# A two-helix minibinder against adenylate kinase isoenzyme 6 homolog

The starting design was a 67-residue minibinder, two helices joined by a short loop, set against a eukaryotic adenylate kinase isoenzyme 6 homolog.

Target sequence: MARRAPNILITGTPGTGKTTMSQLLAERTSLRYVNVGDLVRGAFVKEKHLHDGRDEDFDCYVLDEDKVVDEMEELMGGADGGVIVDFHTCDFFPERWFDLVVVLRTDNTTLFDRLTQRGYSEKKVTENVECEIMQVVLQDAQESYVPDIVQELPSVTVEDMENNIERIVGWMNHWVHERQ

Starting binder: EEEEESEEEIEEKAEEYKETSKKLRKYLRIQWLNPGVTLTDAQYADMRSLLKEEFILREWLRRAARR

Computed backbone of the complex, before any changes:
Amino acid sequence: MARRAPNILITGTPGTGKTTMSQLLAERTSLRYVNVGDLVRGAFVKEKHLHDGRDEDFDCYVLDEDKVVDEMEELMGGADGGVIVDFHTCDFFPERWFDLVVVLRTDNTTLFDRLTQRGYSEKKVTENVECEIMQVVLQDAQESYVPDIVQELPSVTVEDMENNIERIVGWMNHWVHERQ
Amino acid sequence: EEEEESEEEIEEKAEEYKETSKKLRKYLRIQWLNPGVTLTDAQYADMRSLLKEEFILREWLRRAARR
């Protein structure tokens, strides 16, 4: 059954501006915003849910992909659609959930500076910048979704963010129009 | 310079790619969901090795697919 409004995934390496863009897009479109990172972290702490127990080697809860999918299925599978999903990985989401997948890209210097300002250790910053250089998140998206719905967008400047929002809003209006 | 790849070799590389990608993703999810967690030096070295290995395997598989 076709959705009445599109479902959009906003993904990218940490520091590429996913959350800021997703929130602005939600405000401009009145689509529902879901931050999967917040959902998972909240469930780990308050409800001890959406995880597969504590991992002894890392002393933290490890995300259970199947439980996250089950938790979100009613929302993402509904005929209404109109959900903006924000998460840094996308390889475990059902392909049928999304009508557009946006992968934000940032240059190495900007990403390094943003992650350093977050207080990441030098090793954590370096590894995340290497992931962006090696295009890990982009490749996940390209391997998980048909090329027609994957859009690689720059996210370095405020102008990039505004241009991206305008492009997505324009795409959404066309998408809805084509389905009338 | 390019050599022919057998179907068996392609299947082996694809399985290695899947395993490497799975191991890498575990590190990434832990690090990206848990800001207070610090990986050990050995774990960062393993993660870096997996990242490079995944890239090499992916490029190898892409070249094989173009034939």

The binder's first helix placed W32 among target P14, H88, T89, N128, C131 and V137, with L33 next door against target V40, L63, F87 and H88. The loop lay over target F58 and C60, while the second helix ran along the target from K123 to Q139. All structures and binding changes here were computed, and none was checked by measurement.

Each mutant was compared with the parent sequence, the best design up to that point. Replacements always refer to the binder.

## The two helices and their connecting loop

R29K+R58Y was predicted to leave binding about the same. In the first helix, K29 kept arginine's salt bridges to target E65 and D91 and added packing against T89. In the second, Y58 still touched target Q139 but traded a hydrogen bond to the M134 backbone for one to Q142. The parent sequence stayed.

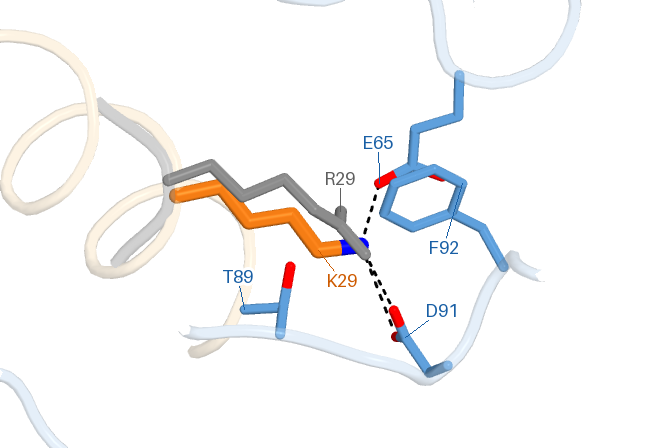
R29K beside target E65, T89 and D91, with the old side chain gray, the new one orange and target residues blue. Each close-up shows one of several predicted models, with close polar atoms joined by dashes; the text counts only contacts that most of the models share.

K26L+W32V was predicted to bind far more weakly and was dropped. No reliable bound arrangement emerged. K26 had formed a salt bridge with target D55, and W32 had filled a broad pocket while hydrogen-bonding to target N128. Leucine has no charge and valine is much smaller than tryptophan, so either loss could have been responsible.

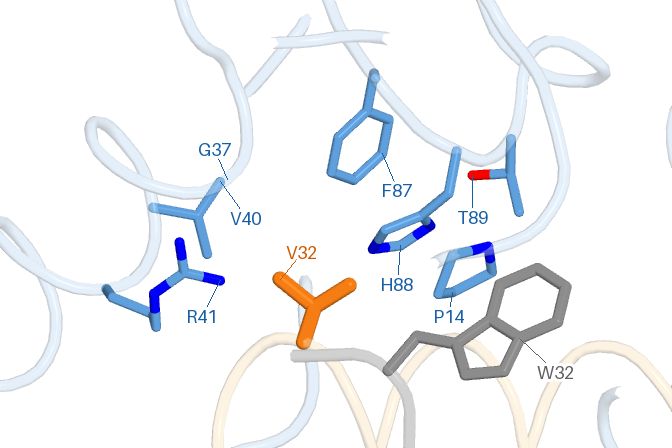
W32V laid onto the parent's pose, near target P14, H88 and T89.

L39Q+M47G was predicted to impair binding severely, with no trustworthy pose, and was discarded. L39 in the loop had rested on target F58, and M47 in the second helix on target E127. Glutamine makes a greasy contact polar, while glycine removes a side chain and tends to loosen a helix. Their effects could not be separated.

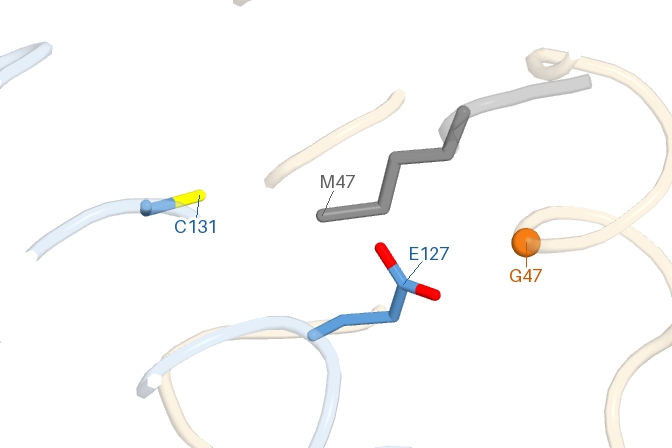
M47G laid onto the parent's pose, beside target E127 and C131.

R29K alone was predicted to bind more tightly and became the parent sequence. Lysine again paired with target E65 and D91 and touched T89, so the slimmer cation may have fitted this acidic spot better. Nearby, binder L33 gained target F44 and lost H88, and binder I30 lost target V62. By inference, R58Y had cancelled this benefit in the earlier pair.

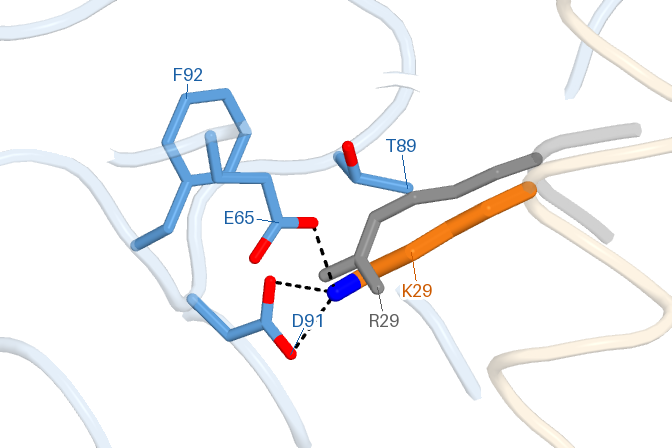
R29K among target E65, T89, D91 and F92.

## The face around target E130

For L28E+L51V, the prediction was much weaker binding, and the pair was rejected. Its placement on the target was uncertain. The two leucines had converged on target C131 from opposite helices, with L51 also covering E130 and M134. A charge in this nonpolar cluster could be costly, as could a shorter side chain less suited to helices.

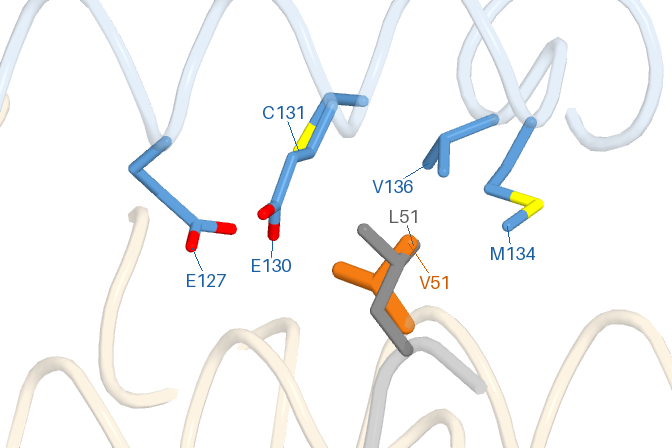
L51V facing target E130, C131 and M134.

R48K made little difference to predicted binding and was not kept. In the second helix, arginine had bridged to target E127 and E130, whereas lysine reached only E130. The link to E127 appeared dispensable.

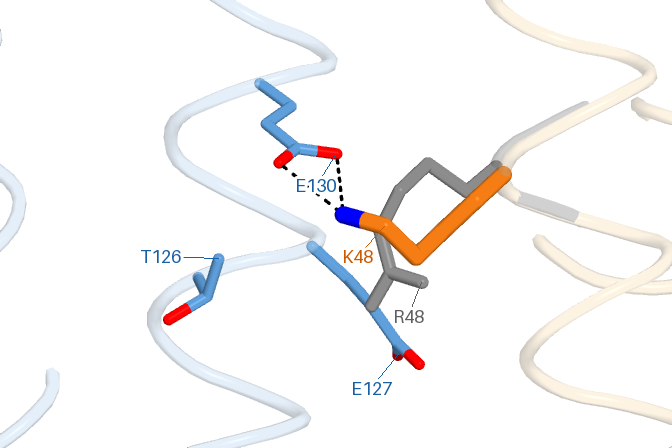
R48K next to target T126, E127 and E130.

R48D was also predicted to bind about as well as the parent sequence, which remained in place. Aspartate gave up both salt bridges and put a negative charge near target E127. Those contacts would suggest a penalty and did not explain the result, although water can screen charges at an interface's edge.

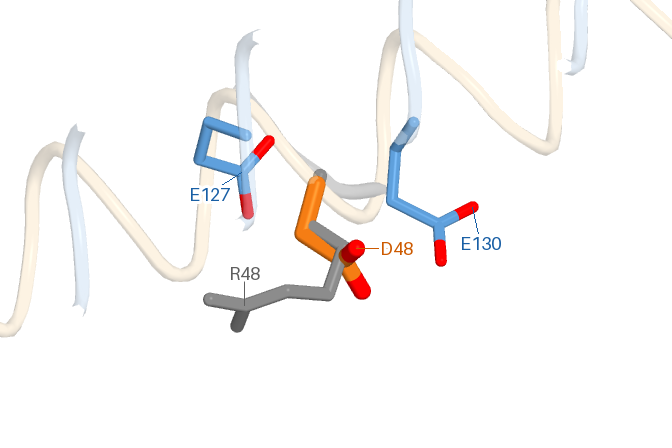
R48D opposite target E127 and E130.

## The pocket around target H88

W32L+E54G was predicted to impair binding greatly and was set aside, with no dependable model of the complex. E54 in the second helix had only grazed target V136, whereas W32 had been extensively packed. Leucine could neither fill the same space nor hydrogen-bond to target N128. That made W32L the likelier cause, though glycine might also have destabilized its helix.

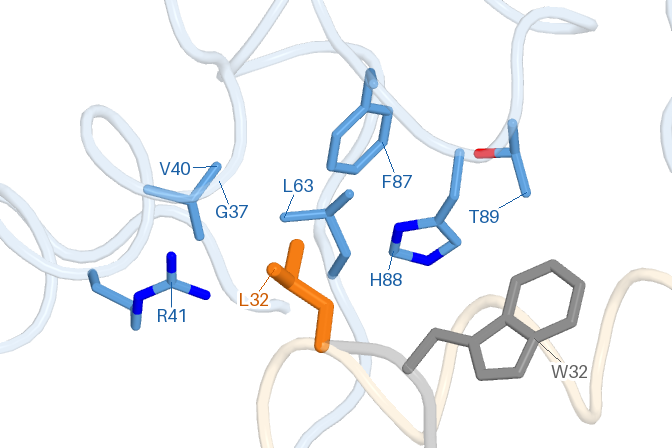
W32L near target F87, H88 and T89.

With L33F+R48Q, predicted binding was essentially unchanged, and the parent sequence was retained. L33 had touched target V40, F44 and L63 and made a backbone hydrogen bond with R41. Phenylalanine lay against L63, F87 and H88 instead, apparently exchanging one set of nonpolar contacts for another. Q48 scarcely reached the target's two glutamates, consistent with the earlier tolerance there.

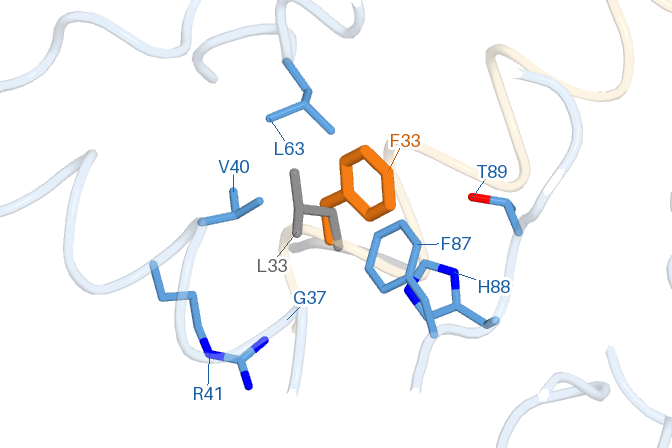
L33F among target V40, L63, F87 and H88.

## The patch near target K123 and K124

Q31V+D41E was predicted to have little effect on binding and was not carried forward. Near the end of the first helix, Q31 had packed against target K124, which valine only brushed. At the start of the second helix, E41 preserved aspartate's salt bridge to target K123, so the longer acid seemed an adequate substitute.

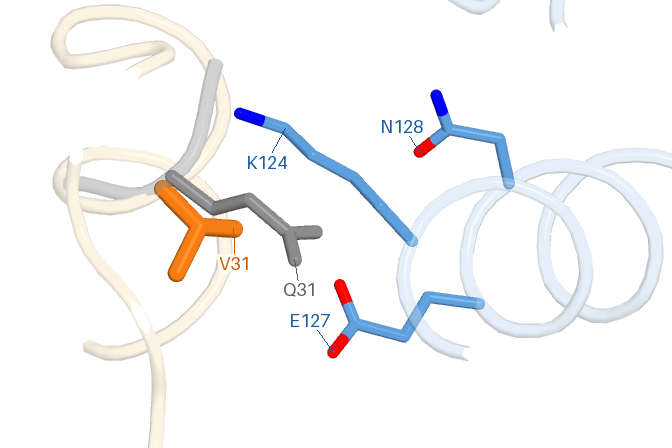
Q31V beside target K124, E127 and N128.

Q31T+Y44H was predicted to improve binding, and both replacements entered the parent sequence. T31 made a backbone hydrogen bond with target K124 in place of glutamine's packing. In the second helix, H44 kept tyrosine's contacts with target K123 and E127, added T126 and hydrogen-bonded to E127. Elsewhere, binder W32 gained target T13, L33 regained target H88, and N34 formed a backbone hydrogen bond with target K124, while binder R48 lost its bridge to E127. Smaller polar side chains may have let the binder settle closer, but neither replacement was tried alone.

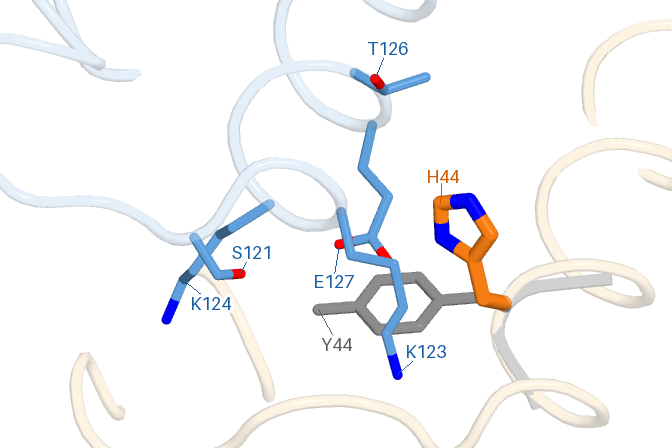
Y44H against target K123, T126 and E127.

## Along the target's helices

Predicted binding held roughly steady with R25H+F55H, so the parent sequence stood. In the first helix, H25 replaced a salt bridge to target D140 with a hydrogen bond and packing. In the second, H55 touched target M134 as phenylalanine had. Binder R62 also gained a hydrogen bond to target Q139.

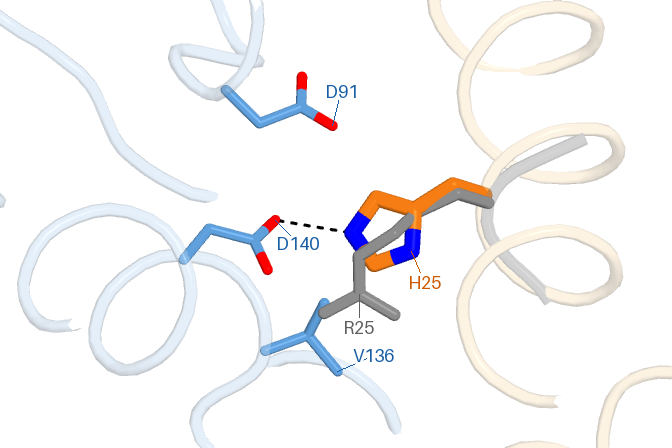
R25H near target D91, V136 and D140.

F55H by itself was predicted to bind more weakly and was rejected. Histidine still met target M134, but its polar ring was probably a poorer partner for methionine. Binder L33, R48 and L51 also lost contacts with target H88, T126 and C131, respectively. The comparison suggested that R25H had offset this cost in the preceding mutant.

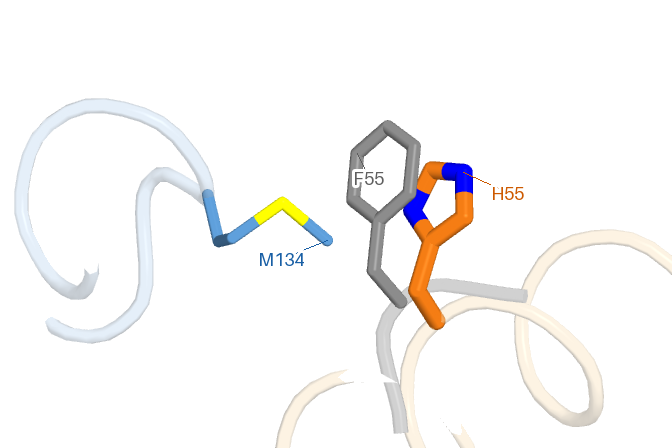
F55H beside target M134.

D41Y was predicted to bind far more weakly and was discarded, with no convincing bound pose. Aspartate had paired with target K123, and tyrosine removed that charge while adding bulk. Since glutamate had been tolerated alongside Q31V, the position appeared to need an acid, although crowding could also have contributed.

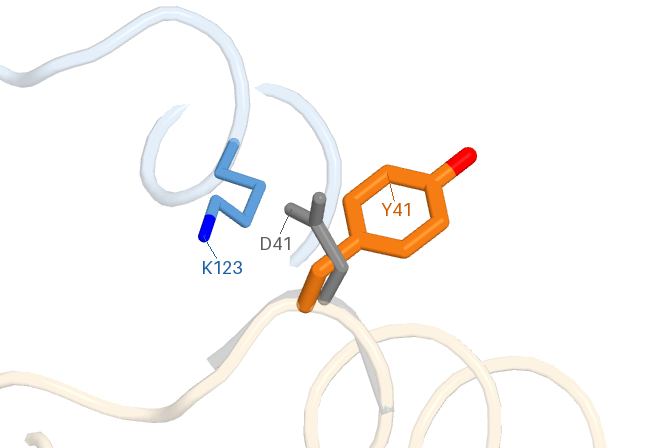
D41Y laid onto the parent's pose, next to target K123.

M47F left predicted binding much as it was and was not adopted. Phenylalanine kept the contact with target E127 and reached C131, while binder L33 lost target H88. The site seemed to have room for a ring without gaining from it.

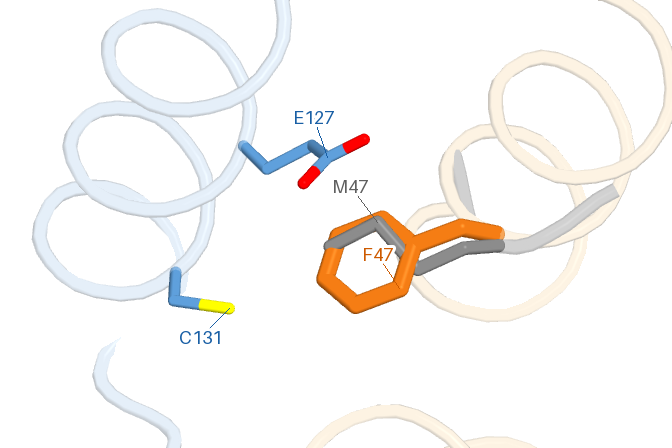
M47F against target E127 and C131.

## The whole interface

The best design carried R29K+Q31T+Y44H. It was predicted to bind far more tightly than the starting design, and its interface was modelled with confidence.

Final binder: EEEEESEEEIEEKAEEYKETSKKLRKYLKITWLNPGVTLTDAQHADMRSLLKEEFILREWLRRAARR

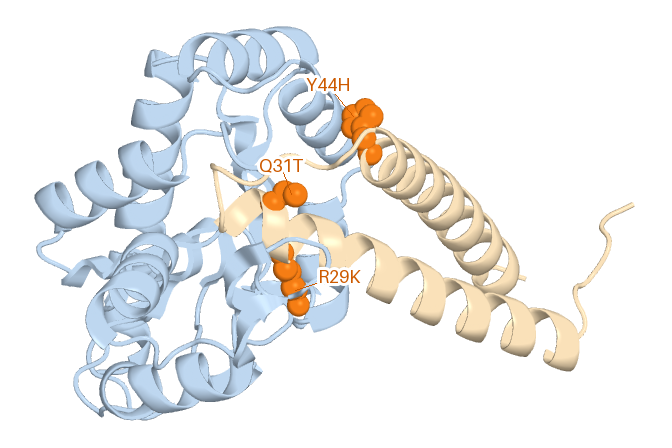
The final complex, with the target pale blue, the binder pale orange and the side chains that differ from the start as orange spheres.

The predictions favored a nonpolar core on the binder: W32 in the pocket by target H88 and N128, leucine or phenylalanine at 33, L28 and L51 over target C131, and L39 on target F58. Mutants that shrank these residues or made them polar fared badly, though always with two replacements at once. Evidence from single replacements favored phenylalanine over histidine at 55, against target M134, and allowed methionine or phenylalanine at 47.

Around that core, the predictions favored lysine at binder position 29, facing target E65 and D91, and an acid at 41, facing target K123. The binder's T31 and H44 were favored as a pair, with hydrogen bonds to target K124 and E127. Position 48 accepted either charge, so not every modelled salt bridge mattered. The changes to avoid, on these predictions, were a smaller residue at 32, a bulky neutral one at 41, added polarity in the core and, more tentatively, glycine within the second helix.